# Designing a minibinder for ribosomal protein uS2

Our target is uS2, a protein of the small ribosomal subunit, from Fibrobacterota. The site combines helices, strands and loops, with hydrophobic side chains lying among charged ones.

The target sequence, possibly a single domain: MSSLTLKELLEAGTHFGHQTQRWNPKMKKFILCPKNGIHIIDLNKTITGLDVFLEKAKEVTAQGGKVLFVGTKKQIRSYLAEAAENCGMPYVTNRWLGGMLTNFKTIKKSIDKIADIEKMEADGTFEKLTKKESILLEKEKEKMLANLGGIREMTKPADMLFVIDTNKEDIAIAEARRLRIPVAGIVDTNSDPDPIDYPIPGNDDAIKSVKVIVDKISSEIKKSTEAIRIKQQKEGKEPAKPAASPSADATPKRRVVKKKPVESDA

Our 77-residue starting binder: DEKLEKLKKEVKEFAEENGFSEEFVEWFREELKKRGFKIYKNPDGSTVLALFHGLAVLAKYPEVKEEFLEEFKKSKQ

Here is the predicted structure of the unmutated complex.
């Protein structure tokens, strides 16, 4: 039933907190004990926090909502983006731009401009521009894609956030809270858990720890959204209205999605 | 270095207090090392701090301890 085991979390180093003098006392409930001046994170609390978050995330995605993955640490950017893409969720991994949630109208205009530039590229409009003008538009598009590519498909602010480093992403968290968007995140022993609705205590400095947690989240969201899509497909293809009309048939359908191997050997 | 040797002594005492054999402790240290577990707070301590914290977790959670003991037994076959 548990989404991750204590053994998996231990092997990933999830239990390694920060030096005791750097702790936030509000994290006390998530700390197992200090050892040699470093706090050990209670991995049962990690599992509980993860399971509670996943239940909420599945509820959000069942309603067609989006969980926005946020993490701008250099060593996790590519990995976090890939994990979000694998489960069909938006992400911000390059830089959080102020207003990405609280001023989404302006952000949407920038997203729309990316599409406009791409249309100009496709329909030959770039050939009517000077070389300088086309280079400037290409540079603008690149810059916008770097920051906005992960939220390109968003038509409204995300329904939930998942944040890797809650100390680093304080602006994103503040925007979500202002809009009353639920916030989940990995909280280390030096983090303030109060603004985090779904705290997952863990080591946000260990790449293996972050990967273990993020892989599980991505996998479970992917399973949930695929199961819901299949169920909706069956309901849409099954006999029509609940009226007393004769059932025509149950149309067999093949929605075989070729999957990449999801497992890689260590 | 005296700080590293003090830490090694503390690990040995903790292991003895909690019933971890020396053979198991060495095996477990090698397992953590194989998995690339790094010590972020004490780089000069190699894997010794990771071992200490790992043993503390095993001492607290008997079910996880038994899983690692089972792996240890298999590694001797």
């Amino acid at each position: 039933m548990s989404s991750l085991t204590l053994k998996e979390l231990l092997e990933a180093g999830t239990h390694f907190g920060h030096q005791t003098q750097r702790w936030n006392p509000k994290m006390k409930k998530f700390i197992l004990c200090p050892k040699n001046g470093i706090h050990i994170i209670d991995l049962n609390k990690t599992i509980t926090g993860l399971d509670v978050f996943l239940e909420k995330a599945k509820e959000v995605t069942a309603q067609g909502g989006k969980v926005l993955f946020v993490g701008t640490k250099k060593q996790i950017r590519s990995y976090l983006a890939e994990a979000a893409e694998n489960c069909g969720m938006p992400y911000v991994t390059n830089r959080w731009l102020g207003g990405m949630l609280t001023n989404f109208k302006t952000i949407k205009k920038s997203i729309d401009k990316i599409a406009d530039i791409e249309k100009m590229e496709a329909d030959g409009t770039f050939e009517k521009l000077t070389k300088k003008e086309s280079i400037l538009l290409e540079k603008e598009k690149e810059k916008m894609l770097a920051n906005l590519g992960g939220i390109r498909e968003m038509t409204k602010p995300a329904d939930m956030l998942f944040v890797i480093d809650t100390n680093k992403e304080d602006i994103a968290i503040a925007e979500a809270r202002r809009l009353r968007i639920p916030v989940a995140g990995i909280v280390d022993t030096n983090s303030d858990p109060d603004p985090i609705d779904y705290p997952i205590p863990g080591n946000d400095d260990a790449i293996k720890s972050v990967k273990v947690i993020v892989d599980k989240i991505s996998s479970e969201i992917k399973k949930s959204t695929e199961a819901i899509r299949i169920k909706q497909q069956k309901e849409g293809k099954e006999p029509a209205k609940p009226a007393a009309s004769p059932s025509a048939d149950a149309t067999p359908k093949r929605r075989v999605v070729k999957k990449k191997p999801v497992e890689s050997d260590a | 270095d005296e700080k590293l040797e003090k830490l090694k002594k503390e690990v040995k005492e903790f292991a003895e207090e909690n019933g971890f054999s020396e053979e198991f402790v060495e095996w477990f240290r090698e397992e953590l090392k194989k998995r690339g577990f790094k010590i972020y707070k004490n780089p000069d301590g190699s894997t010794v701090l990771a071992l200490f914290h790992g043993l503390a977790v095993l001492a607290k959670y008997p079910e996880v301890k038994e899983e690692f003991l089972e792996e240890f037994k298999k590694s001797k076959q």

Every structure and binding effect here is computed, and none is measured. Each variant mutates the best binder so far, which we call the template, and is compared with it.

## 1. Phe52Tyr + Gly54Ser

We begin in the binder's third helix, where Phe52 rests against target Lys35 and Asn36, and Gly54 only grazes target Leu10 and His15. Where these mutations are made, predicted affinity climbs sharply, and both enter the template.

Tyr52 keeps the same partners, while Ser54 settles against Leu10 and hydrogen-bonds to His15. Serine plausibly fills a small gap, though we cannot divide the credit.

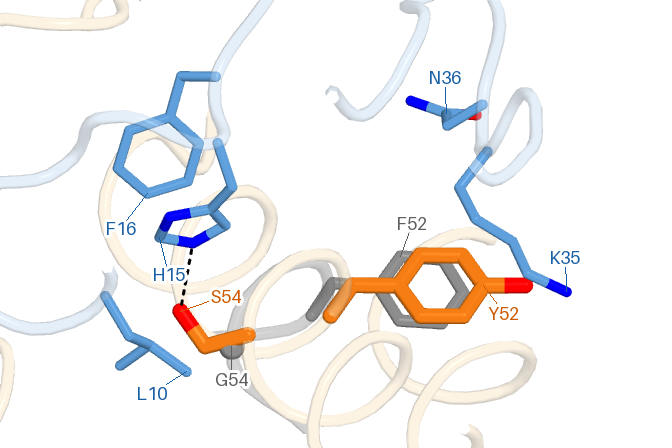
Phe52Tyr + Gly54Ser, with old side chains gray, new ones orange, and target Leu10, His15, Phe16, Lys35 and Asn36 blue. Dashes in these pictures mark polar contacts in a single prediction; the text follows the consensus of the predictions, so the two can differ.

## 2. Arg35Asp + Ala50Thr

Binder Arg35, in helix 2, forms a salt bridge with target Glu11, and Ala50, in helix 3, touches target Phe16. From what the model says, this pair likely diminishes binding greatly, so the template stays.

Asp35 puts a negative charge beside Glu11, and Thr50 hardly reaches Phe16. Turning attraction into repulsion is a probable cost, but either mutation may contribute.

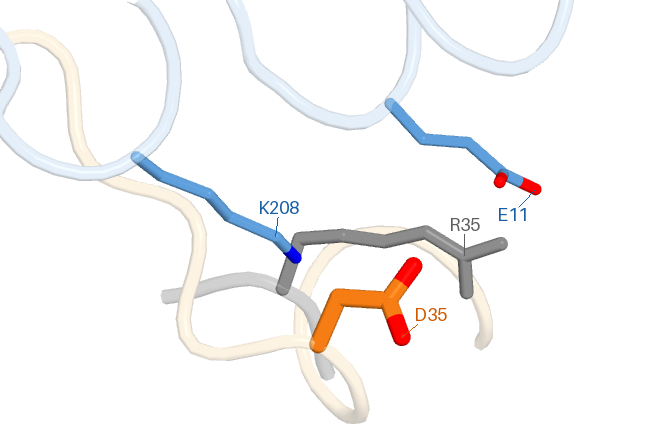
Arg35Asp beside target Glu11 and Lys208.

## 3. Phe37Val + Ser54Trp

From a binder loop, Phe37 covers target Glu11, Ala12, Gly13 and Phe16, while Ser54 hydrogen-bonds to target His15. When introduced together, these mutations are predicted to impair binding severely, and we drop them.

Val37 loses nearly all that coverage. Trp54 contacts target Leu10, Glu11 and His15 without the hydrogen bond, so its bulk apparently cannot make up for what is lost.

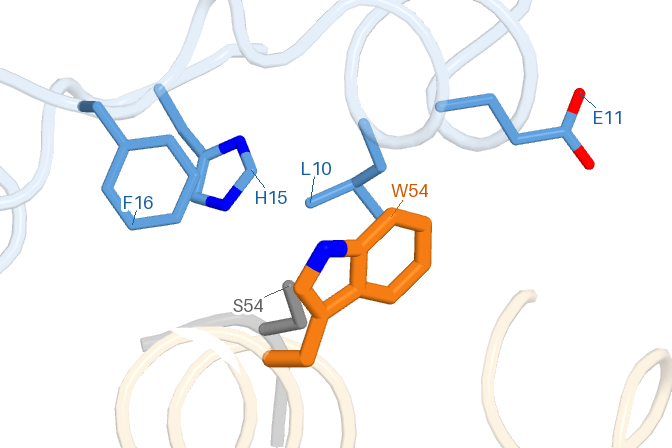
Ser54Trp among target Leu10, Glu11, His15 and Phe16.

## 4. Phe28Trp + Arg35Met

Both positions lie in helix 2, where Phe28 brushes target Leu10 and Arg35 pairs with target Glu11. For this variant, computed affinity falls far below that of the template, which we keep.

Trp28 gains contact with Leu10. Met35 still touches Glu11, but loses the salt bridge and its backbone hydrogen bond to target Lys208. Those losses may matter, as may the packing lost at binder positions 37, 50 and 52.

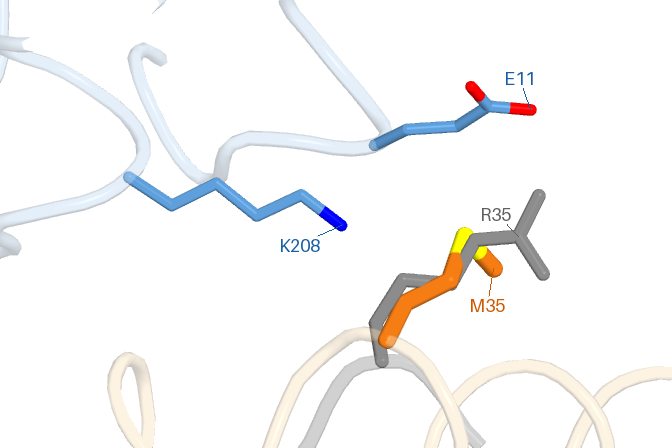
Arg35Met with target Glu11 and Lys208.

## 5. His53Ser + Lys65Arg

His53, in helix 3, lies against target Phe16, Ile38 and Ile40 and hydrogen-bonds to the backbone of target Lys35. Lys65, in helix 4, has no lasting target contact. The prediction marks this variant as affinity-enhancing, and it becomes the template.

Ser53 retains only Phe16 and Ile40, and Arg65 finds no steady partner either. The contacts don't explain this gain.

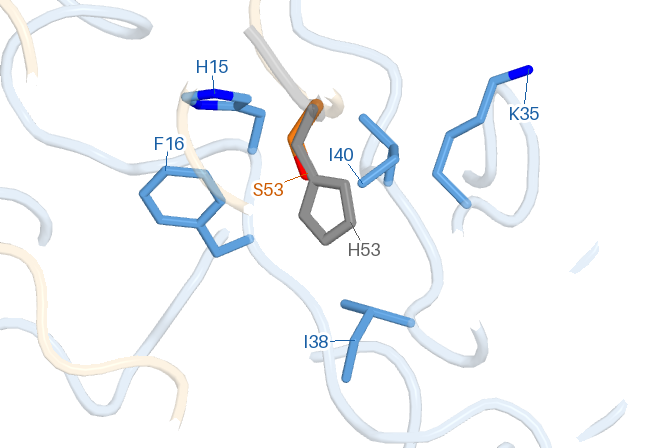
His53Ser near target Phe16, Lys35, Ile38 and Ile40.

## 6. Arg35Gln + Val57Glu

Arg35 pairs with target Glu11, and Val57, in helix 3, sits against target Leu10 and His15. Where both are mutated, modelled affinity drops steeply, so neither change is kept.

Gln35 trades the salt bridge for a hydrogen bond to target Lys208. Glu57 hydrogen-bonds to the backbone of target Leu43, but approaches target Asp42. The lost charge pair and the new repulsion probably outweigh the added bonds.

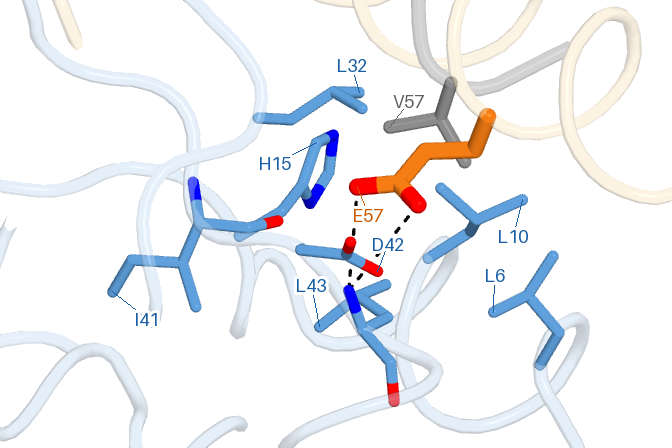
Val57Glu among target Leu10, His15, Leu32, Asp42 and Leu43.

## 7. Arg35Lys + Glu67Asp

These mutations both preserve charge. Arg35 meets target Glu11, while Glu67, in helix 4, lies along target Lys7. From what the model says, the pair likely weakens binding a great deal, and the template stands.

Lys35 keeps the salt bridge, whereas the shorter Asp67 scarcely reaches Lys7. Charge alone seems insufficient: arginine's broad guanidinium group, glutamate's reach, or both may be needed.

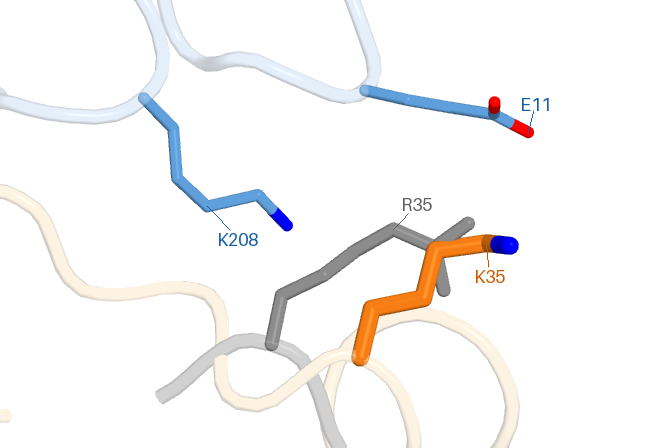
Arg35Lys beside target Glu11 and Lys208.

## 8. Tyr61Trp

Tyr61, in the loop after helix 3, touches target Leu6, Asp42 and Asn44 and hydrogen-bonds to Asp42. When introduced into this binder, Tyr61Trp impairs predicted binding, so tyrosine stays.

Tryptophan keeps those neighbours and adds target Leu32, but the hydrogen bond disappears. This single mutation suggests that tyrosine's hydroxyl is worth more than a larger ring.

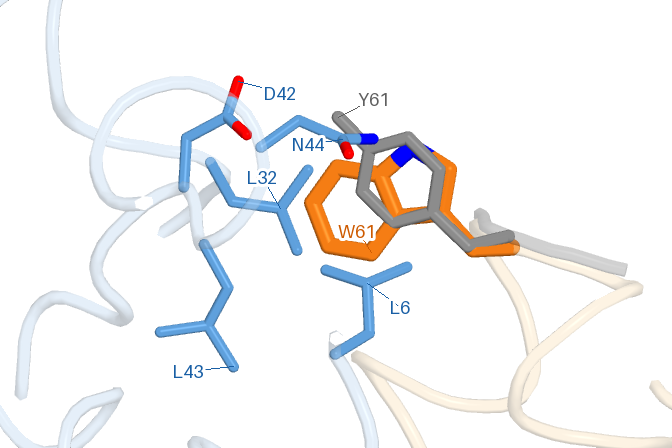
Tyr61Trp with target Leu6, Leu32, Asp42 and Asn44.

## 9. Ala50Leu + Tyr52Arg

Back in helix 3, Ala50 touches target Phe16, and Tyr52 leans on target Lys35 and Asn36. For this variant, expected affinity falls far below the template's, and we set it aside.

The model cannot place the binder reliably, so we have no new contacts to read. Leucine might crowd Phe16, or arginine might repel target Lys35, but both ideas are conjecture.

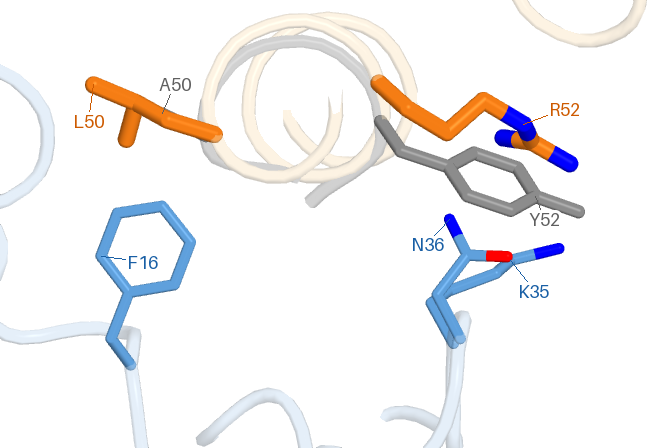
Ala50Leu + Tyr52Arg with target Phe16, Lys35 and Asn36.

## 10. Tyr61Ser + Val64Trp

Here one side chain shrinks and another grows. Tyr61 hydrogen-bonds to target Asp42, and Val64, in helix 4, contacts target Leu6 and Lys7. The prediction labels this variant strongly affinity-lowering, and the template is unchanged.

Again, no trustworthy bound arrangement emerges. Serine may be too short to replace tyrosine, and tryptophan may be too large for valine's space.

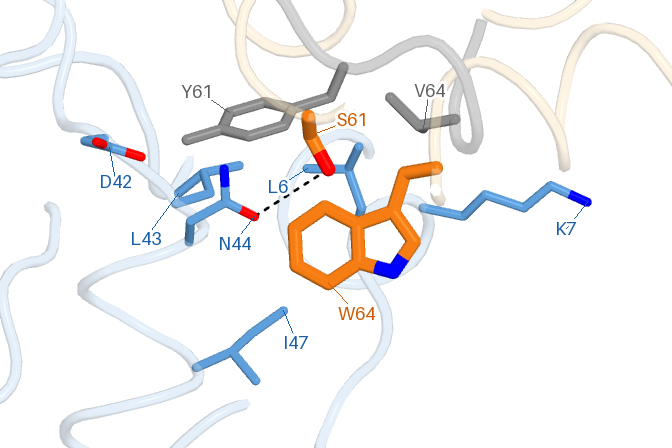
Tyr61Ser + Val64Trp near target Leu6, Lys7, Asp42 and Asn44.

## 11. Ser53Leu

We return to Ser53, which touches target Phe16 and Ile40. Where Ser53Leu is made, predicted affinity climbs, and leucine joins the template.

Leu53 keeps both partners and also reaches target Lys35 and Ile38, while binder Tyr61 regains contact with target Leu32. This patch is largely hydrophobic, and leucine probably fills it better than a small, polar serine.

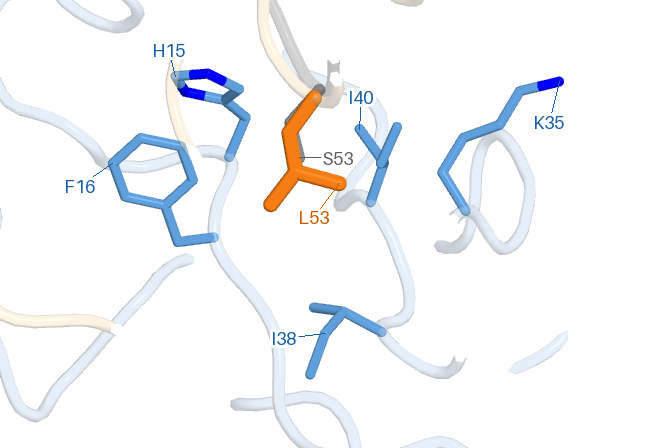
Ser53Leu among target Phe16, Lys35, Ile38 and Ile40.

## 12. Phe37Gln + Leu53Glu

Phe37 covers target Ala12, Gly13 and Phe16, and Leu53 occupies the patch we just described. From what the model says, these mutations likely diminish binding substantially, so we keep neither.

Gln37 retains Phe16 and hydrogen-bonds to the backbone of target Leu10. Glu53 sits against target Phe16, Ile38 and Ile40. Burying a charge there is probably costly, as losing the aromatic ring may be.

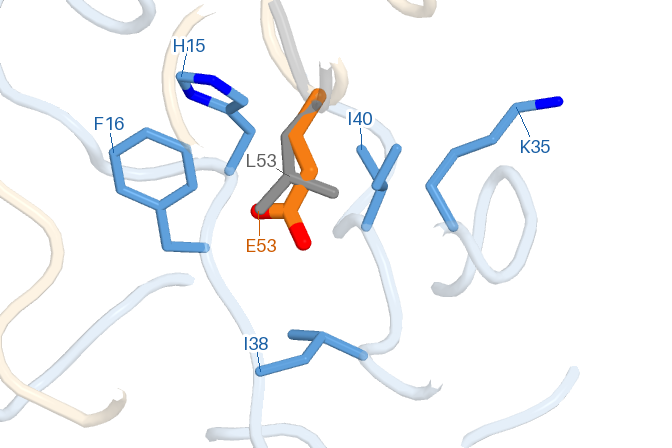
Leu53Glu near target Phe16, Lys35, Ile38 and Ile40.

## 13. Leu53Ile

Now Leu53, which contacts target Phe16, Lys35, Ile38 and Ile40, becomes its isomer. When introduced into this binder, Leu53Ile greatly impairs modelled binding, and leucine stays.

Ile53 has the same partners, but binder Phe14 and Ala56 both lose target Lys35. Isoleucine branches closer to the backbone, which may shift how the helix sits. The contacts only partly explain so large a drop.

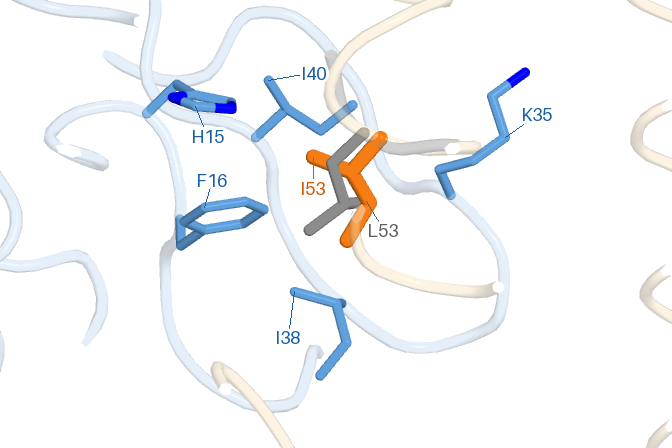
Leu53Ile with target Phe16, Lys35, Ile38 and Ile40.

## 14. Ser54Ala + Val64Met

Ser54 touches target Leu10 and hydrogen-bonds to target His15, while Val64 meets target Leu6 and Lys7. For this variant, computed affinity falls sharply, and we retain the template.

Met64 extends to Leu10, but Ala54 loses the hydrogen bond and most of its contact. The missing hydroxyl is a reasonable suspect, although methionine's extra length could also disturb the fit.

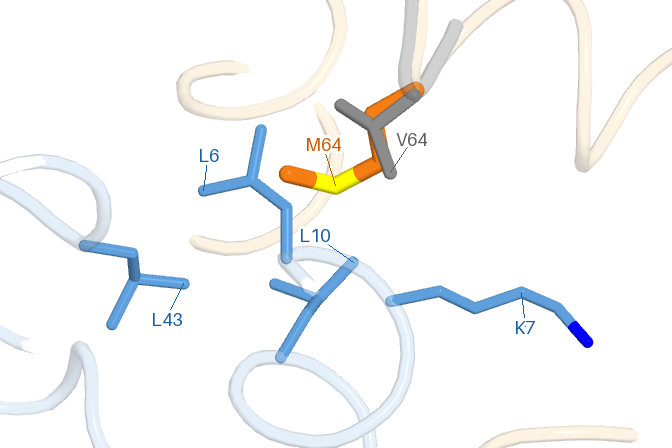
Val64Met among target Leu6, Lys7, Leu10 and Leu43.

## 15. Val64Ala

This mutation trims Val64, which lies against target Leu6 and Lys7. The prediction classes it as roughly affinity-preserving, and without a clear gain the template keeps valine.

Ala64 holds on to Leu6 and lets go of Lys7, suggesting that this particular contact with Lys7 contributes little.

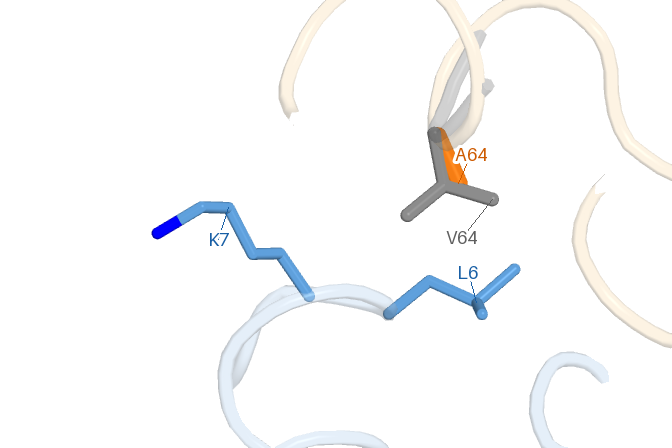
Val64Ala beside target Leu6 and Lys7.

## The resulting design and what uS2 favors

The best design overall is variant 11, carrying Phe52Tyr + His53Leu + Gly54Ser + Lys65Arg relative to the start. Its predicted binding is far better than the starting binder's, and its interface is modelled with confidence.

Its sequence: DEKLEKLKKEVKEFAEENGFSEEFVEWFREELKKRGFKIYKNPDGSTVLALYLSLAVLAKYPEVREEFLEEFKKSKQ

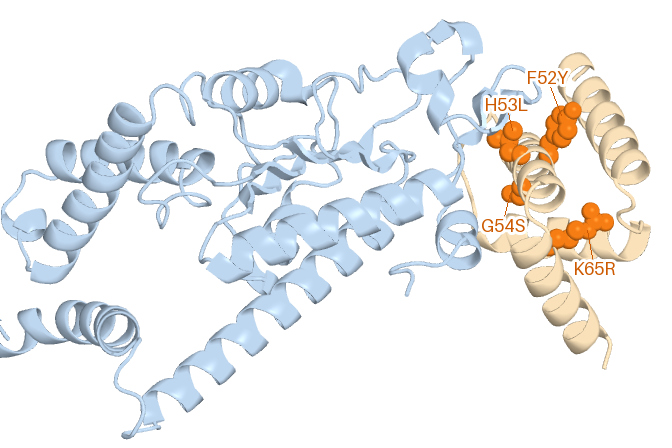
The final complex, with the target pale blue, the binder pale orange, and side chains that differ from the start as orange spheres.

So what does this target want? The predictions favor an interface centred on binder helix 3. The clearest evidence, from single mutations, supports leucine at 53 against target Phe16, Ile38 and Ile40, and tyrosine at 61 in the following loop, hydrogen-bonded to target Asp42.

More tentatively, the paired mutations favor serine at 54 for target His15, arginine at 35 for target Glu11, and phenylalanine at 37 over target Ala12, Gly13 and Phe16. They are also consistent with keeping position 50 small, 52 aromatic and 57 nonpolar, and with glutamate at 67. Position 64 accepts valine or alanine.

The predictions argue against isoleucine at 53 and tryptophan at 61 and, less directly, against enlarging 64 or placing acidic groups in the hydrophobic patch or beside target Glu11 or Asp42. They favor keeping well-fitted side chains and their polar bonds over trading them for extra bulk.